The target was a bacterial P-II family protein, a regulator of nitrogen metabolism. Its site was a largely helical surface, with alanines and a methionine set among charged and polar side chains. The binder was a nanobody, numbered here sequentially along the chain rather than by an antibody scheme. All structures and outcomes were computed, and none was measured in an assay.

Target sequence: MKKIEAVIKPFKIDDVKDALGEMGIDGMTITEVKGHGRQKGHTELYRGAEYVVDFVPKVKIEMVVSEERVEEAVQAICAAARTGKVGDGKIFISPVEQVIRIRTGERDQDAI

Starting nanobody: EVQLVESGGGLVQAGGSLRLSCVASGITSGMKAAAWYRQPPGNERDWVATIIKKGEIYADSVKGRFTVSRDNAKNTLYLQMNSLEPEDTATYYCWDYKLRIWGQGTLVTVSS

The first variant changed the binder's Thr50 to Pro, Ile52 to Pro and Lys54 to Gln, and was predicted to be a far worse binder than the running best, then the starting design. Thr50 had hydrogen-bonded to the target's Gln75, Ile52 had rested on its Ala19, Ala79 and Ala80, and Lys54 had paired with its Asp15. No reliable complex emerged, possibly because the prolines distorted CDR2.

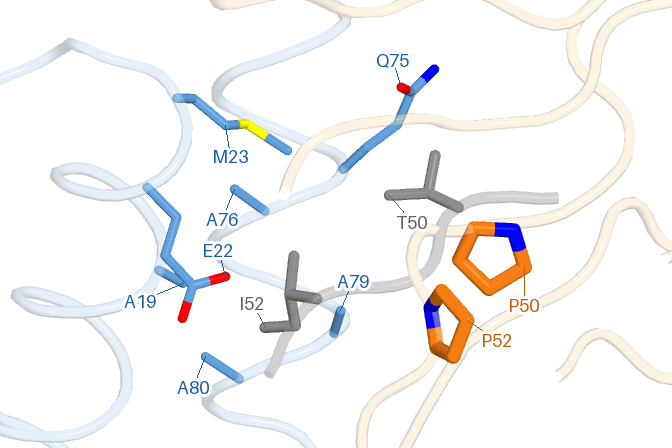
Ile52 to Pro and Thr50 to Pro, overlaid on the earlier pose near Ala19, Gln75 and Ala79, with old side chains gray, new ones orange and target residues blue. Each close-up shows one of several predicted models, with close polar atoms joined by dashes; a bond that most other predictions lack is treated as absent in the text.

After Glu56 to Pro, Ile57 to Pro and Tyr97 to Leu, the binder was predicted to hold on more loosely than the running best. Ile57 had covered the target's Cys78 and Ala79, while Tyr97 had lain against its Met23 and Glu72 and hydrogen-bonded to Gln75. The new pose was uncertain, but leucine could not supply that bond, and adjacent prolines may have strained the backbone.

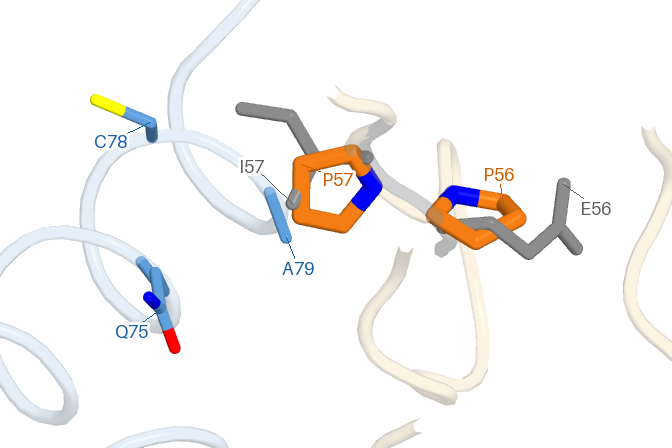
Ile57 to Pro and Glu56 to Pro, overlaid on the earlier pose near the target's Cys78 and Ala79.

With Ile57 to Ala, Tyr97 to Lys and Lys98 to Gly, predicted binding fell far short of the running best. Lys98 had only grazed the target's Glu22, so the smaller side chain at 57 and the missing ring at 97 seemed likelier causes, though no dependable pose was available.

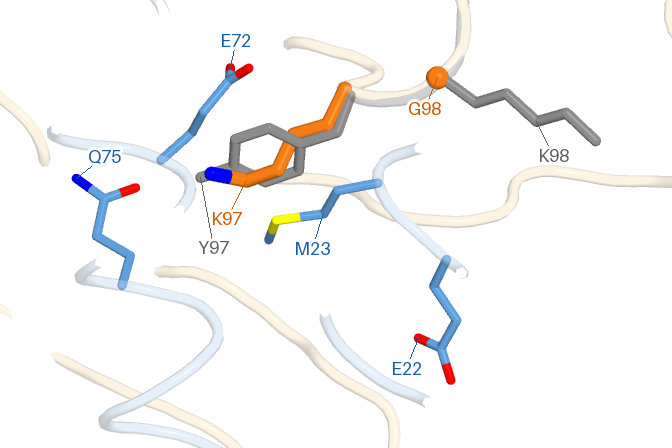
Tyr97 to Lys and Lys98 to Gly, overlaid on the earlier pose near the target's Glu22, Met23 and Glu72.

The predicted binding call for Ile57 to His, Lys98 to Glu and Arg100 to Tyr was a large loss. The binder could not be placed with confidence. Removing Arg100's salt bridge to the target's Glu72 and bringing an acid near its Glu22 may both have suited this acidic region poorly.

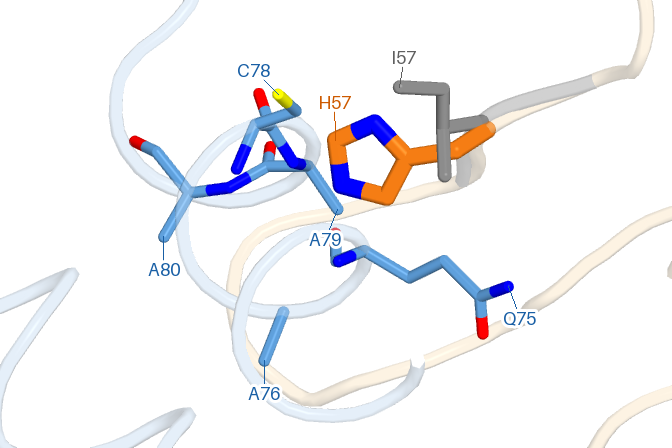
Ile57 to His, overlaid on the earlier pose near the target's Cys78 and Ala79.

Lys53 to Gly with Tyr97 to Phe seemed binding-neutral in the prediction, and was not kept. Phe97 still lay against the target's Met23 and Glu72 without the hydrogen bond to Gln75, and position 53 lost its backbone bond to Glu22. The binder's Ala33 left Glu22 and Met23, and Ile52 traded Ala79 for Ala76. The ring at 97 appeared to matter more than its hydroxyl.

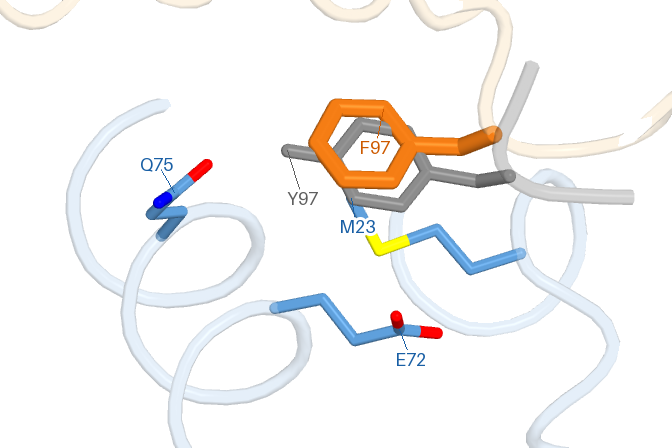
Tyr97 to Phe beside the target's Met23, Glu72 and Gln75.

For Thr50 to Tyr, Glu56 to Asp and Tyr97 to Phe, predicted binding was far lower, with no trustworthy pose. Phe97 had just been tolerated and Glu56 had merely brushed the target's Ala79, so suspicion fell on the bulky ring replacing Thr50 beside Gln75.

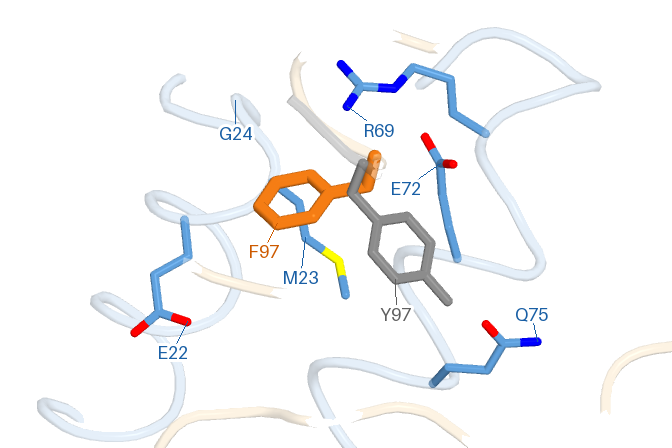
Tyr97 to Phe, overlaid on the earlier pose near the target's Met23, Glu72 and Gln75.

The variant with Ala33 to Ile, Thr50 to Val and Arg100 to Asn was modelled as a far worse binder than the running best. Isoleucine added bulk where Ala33 had met the target's Glu22 and Met23, valine lacked the hydroxyl that reached Gln75, and asparagine had no charge for Glu72. With the pose unresolved, any could have contributed.

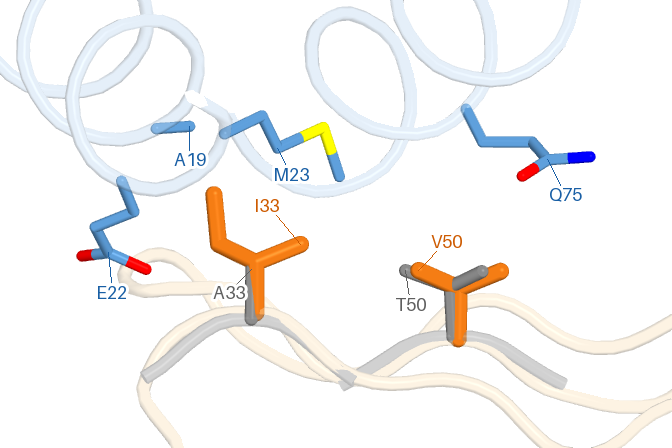
Ala33 to Ile and Thr50 to Val, overlaid on the earlier pose near the target's Glu22, Met23 and Gln75.

After Thr50 to Asp and Trp95 to Leu, the binder was expected to hold on far more loosely, and it found no settled position. Trp95 had only skimmed the target's Glu72, though it may have supported CDR3. Burying a charge beside Gln75 could also have been costly.

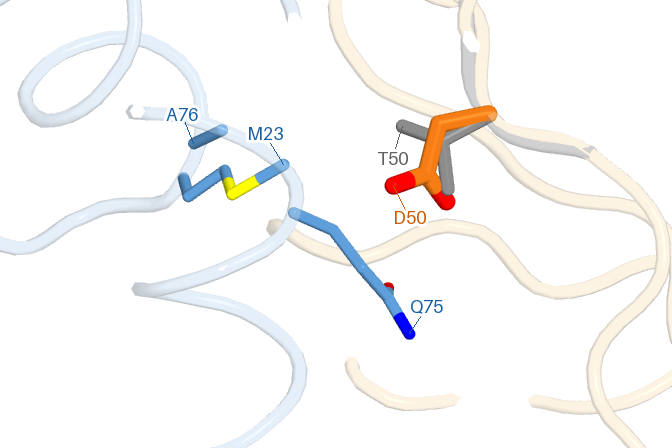
Thr50 to Asp, overlaid on the earlier pose near the target's Gln75 and Ala76.

With Ala33 to Met, Gly55 to Asn and Arg100 to Leu, computed binding greatly underperformed the running best. The placement was unreliable. This variant again enlarged the residue facing the target's Glu22 and Met23 and gave up the salt bridge to Glu72, while also replacing a glycine at the edge of Ala79.

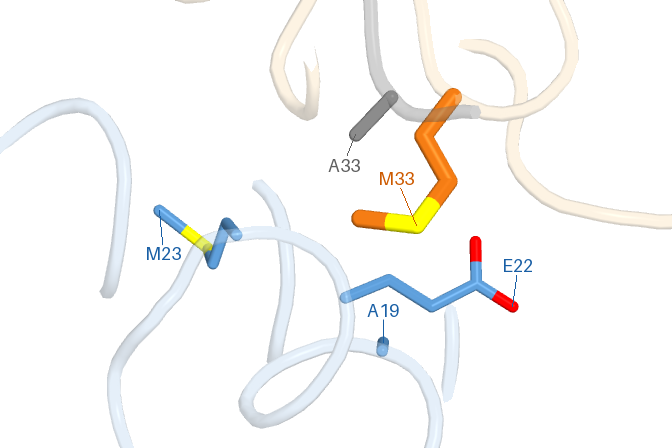
Ala33 to Met beside the target's Ala19, Glu22 and Met23.

The predicted call for Gly55 to Glu and Tyr97 to Phe was a large loss, without a credible pose. Gly55's slight contact with the target's Ala79 did not explain this. Since Phe97 had been tolerated elsewhere, the CDR2 turn may have needed glycine's backbone freedom.

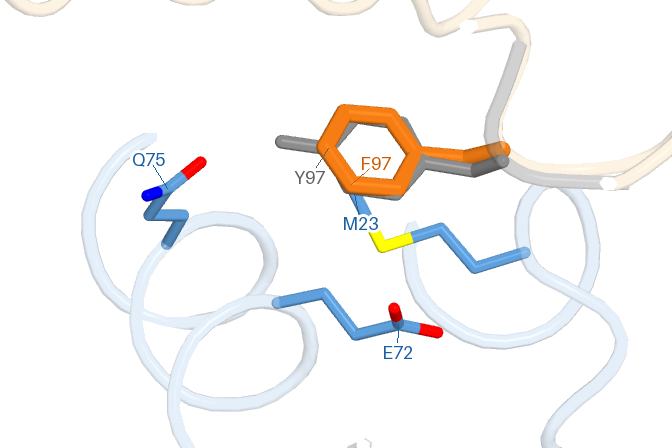
Tyr97 to Phe beside the target's Met23, Glu72 and Gln75.

Met31 to Leu with Ile57 to Asp seemed to help predicted binding greatly, and the variant became the running best. Asp57 gave up the target's Cys78 but stayed against Ala79 and formed a salt bridge with Arg82. The binder's Tyr37 took over from Thr50 in hydrogen-bonding to Gln75, while the contact from Ala33 to Met23 and the backbone bond from Lys53 to Glu22 disappeared. The new charge pair was an attractive explanation, but Leu31, though it had no stable target contact, could have helped by shaping CDR1.

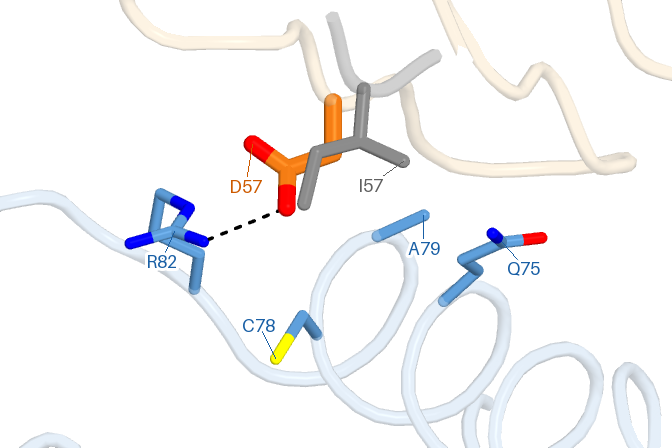
Ile57 to Asp beside the target's Cys78, Ala79 and Arg82.

For Ser29 to Asp and Lys98 to Gly, predicted binding was steady, and neither mutation was retained at this point. Position 29 stayed clear of the target. Lys98 had leaned on the target's Glu22, whereas glycine only brushed Glu22 and Met23, suggesting that the lysine was dispensable.

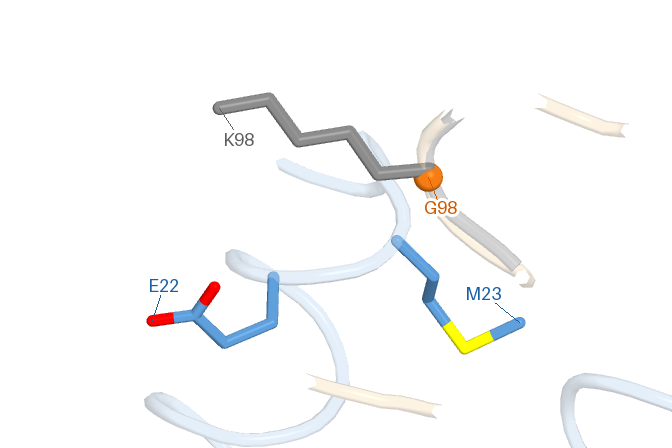
Lys98 to Gly beside the target's Glu22 and Met23.

The Glu56 to Asp and Asp57 to Leu variant was predicted to be about as good a binder as the running best, which stayed in place. Leu57 exchanged the salt bridge for contact with the target's Gln75, Cys78 and Ala79, and Asp56 came within reach of Arg82. The binder's Tyr37 lost its bond to Gln75, and Arg100 settled against the target's Arg69. Broader packing may have compensated for the charge pair, which was apparently not essential.

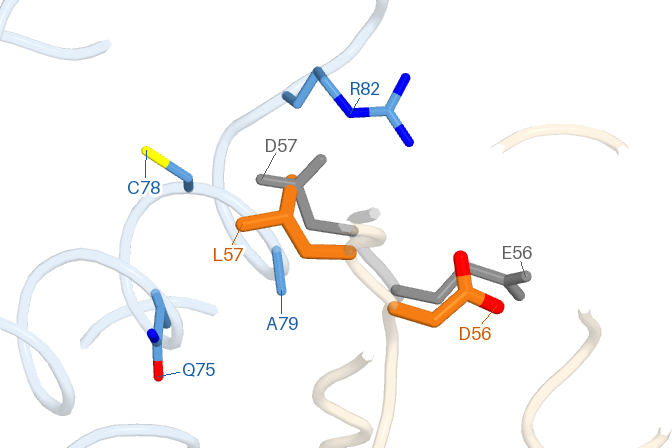
Asp57 to Leu and Glu56 to Asp beside the target's Cys78, Ala79 and Arg82.

After Thr50 to Lys, Tyr97 to Asp and Lys98 to Phe, the modelled hold on the target was far looser than that of the running best. No firm pose resulted. Aspartate replaced the ring on the target's Met23 with a charge likely to repel Glu72, and lysine may have crowded Gln75.

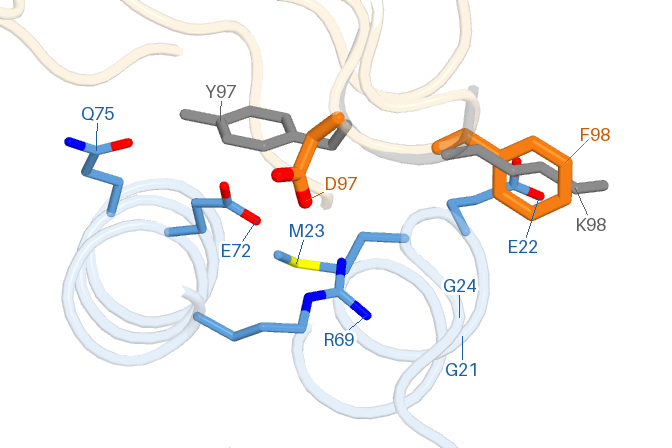
Lys98 to Phe and Tyr97 to Asp, overlaid on the earlier pose near the target's Glu22, Met23 and Glu72.

With Ile52 to Val, Lys98 to Gly and Leu99 to Arg, predicted binding outperformed the running best, and all three were carried forward. Val52 kept the target's Ala19, Ala79 and Ala80 and added Ala76. The binder's Lys53 gained a salt bridge to Asp18 and recovered its backbone bond to Glu22. The shorter valine may have let CDR2 sit closer, although Gly98, now only grazing the target, and Arg99, with no lasting contact, could have contributed.

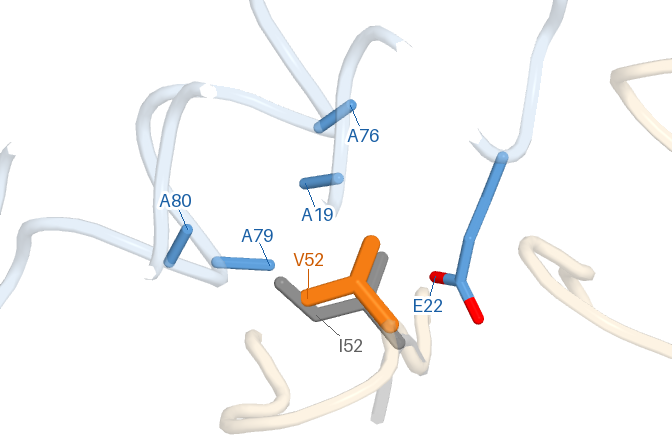
Ile52 to Val beside the target's Ala19, Ala76, Ala79 and Ala80.

The computed binding call for Thr50 to Arg, Asp57 to Tyr and Tyr97 to Asp was a large loss. Thr50 had by then rested on the target's Ala79, Asp57 had paired with Arg82, and Tyr97 had added a backbone bond to Arg69. The pose was doubtful, plausibly from crowding around Ala79 and another acid facing Glu72.

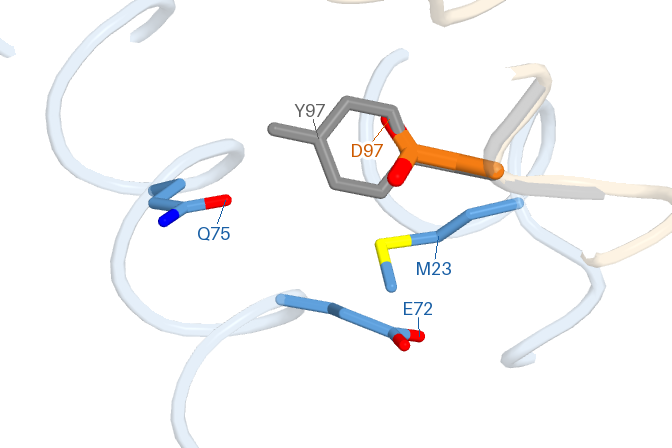
Tyr97 to Asp, overlaid on the earlier pose near the target's Met23, Glu72 and Gln75.

Thr50 to Tyr with Asp57 to Gln seemed to hurt predicted binding badly, leaving no convincing pose. Glutamine could not form the salt bridge to the target's Arg82, but uncharged leucine had been tolerated there, making a large ring at 50 near Ala79 the likelier problem.

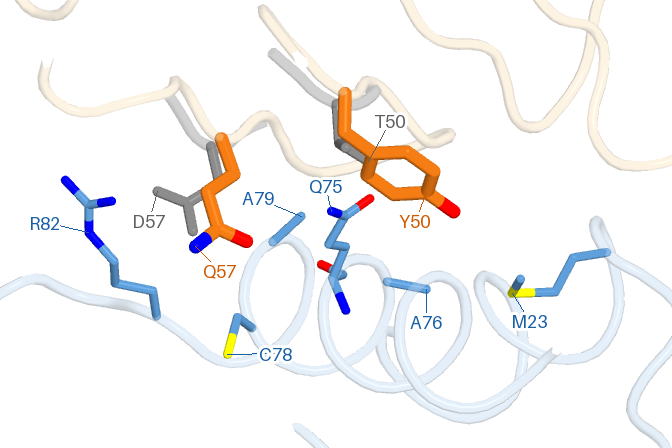
Asp57 to Gln and Thr50 to Tyr beside the target's Gln75, Ala79 and Arg82.

For Ala33 to Lys, Val52 to Tyr and Arg100 to Trp, expected binding was far lower and the placement uncertain. Lysine might have complemented the target's Glu22, but tyrosine was probably too large for the alanine patch under Val52, and tryptophan removed the charge facing Glu72.

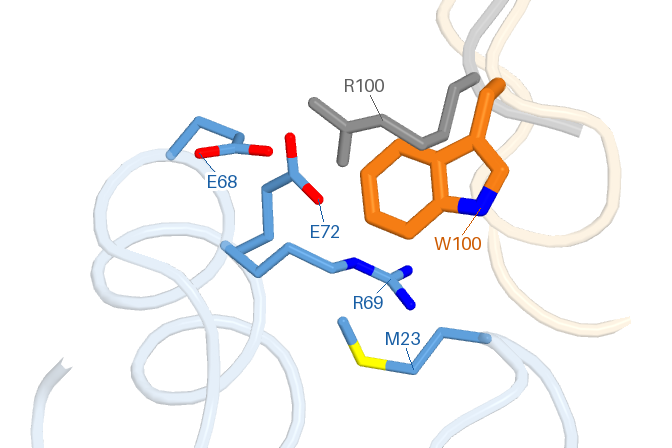
Arg100 to Trp, overlaid on the earlier pose near the target's Arg69 and Glu72.

The variant with Ser29 to Asp, Ala34 to Met and Glu56 to Thr was predicted to be a better binder than the running best, and replaced it. Neither Asp29 nor Met34 held a target contact, Thr56 brushed the target's Ala79 just as glutamate had, and the binder's Trp95 lost contact with Glu72. The contacts did not explain the gain.

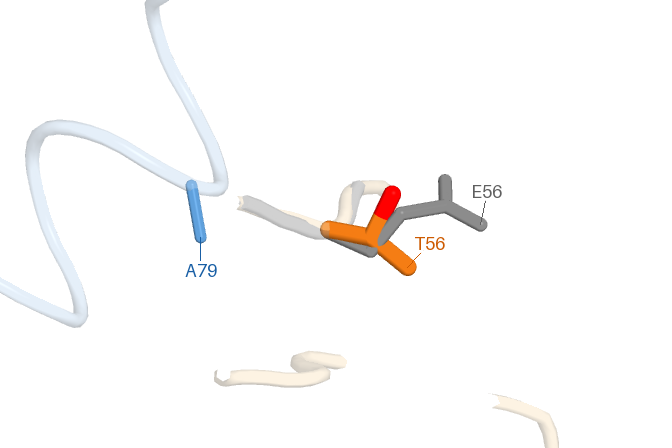
Glu56 to Thr beside the target's Ala79.

That variant was the best overall, with a confidently modelled interface and far better predicted binding than the start. It carried Asp29, Leu31, Met34, Val52, Thr56, Asp57, Gly98 and Arg99.

Final nanobody: EVQLVESGGGLVQAGGSLRLSCVASGITDGLKAMAWYRQPPGNERDWVATIVKKGTDYADSVKGRFTVSRDNAKNTLYLQMNSLEPEDTATYYCWDYGRRIWGQGTLVTVSS

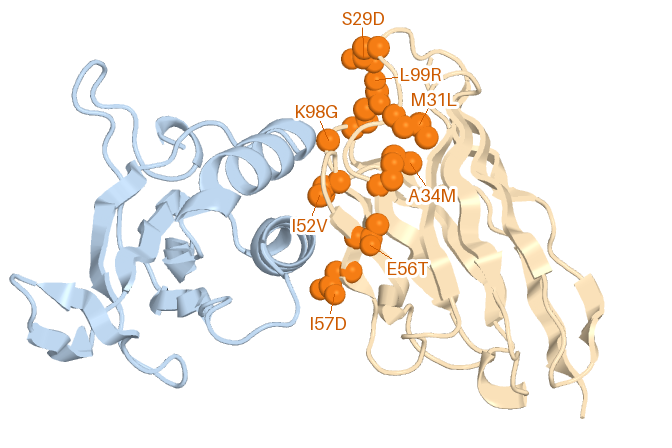
The final complex, with the target pale blue, the binder pale orange and side chains that differ from the start as orange spheres.

No mutation was tested alone, so these preferences remained inferences. The predictions favored a compact aliphatic residue at binder position 52 on the target's Ala19, Ala76, Ala79 and Ala80, with small residues at 33 and 50 and glycine at 55. They favored an aromatic ring at 97 across the target's Met23 and Glu72, and either aspartate at 57 to pair with Arg82 or leucine to cover Cys78 and Ala79. The binder's framework residues Tyr37 and Trp47 met Gln75, and its basic residues matched the target's acids: Lys53 with Asp18, Arg70 with Glu22 and Arg100 with Glu72. The predictions argued against CDR2 prolines, added bulk at 33, 50 or 52, a charge at 97, and replacing Thr50, Gly55 or Arg100.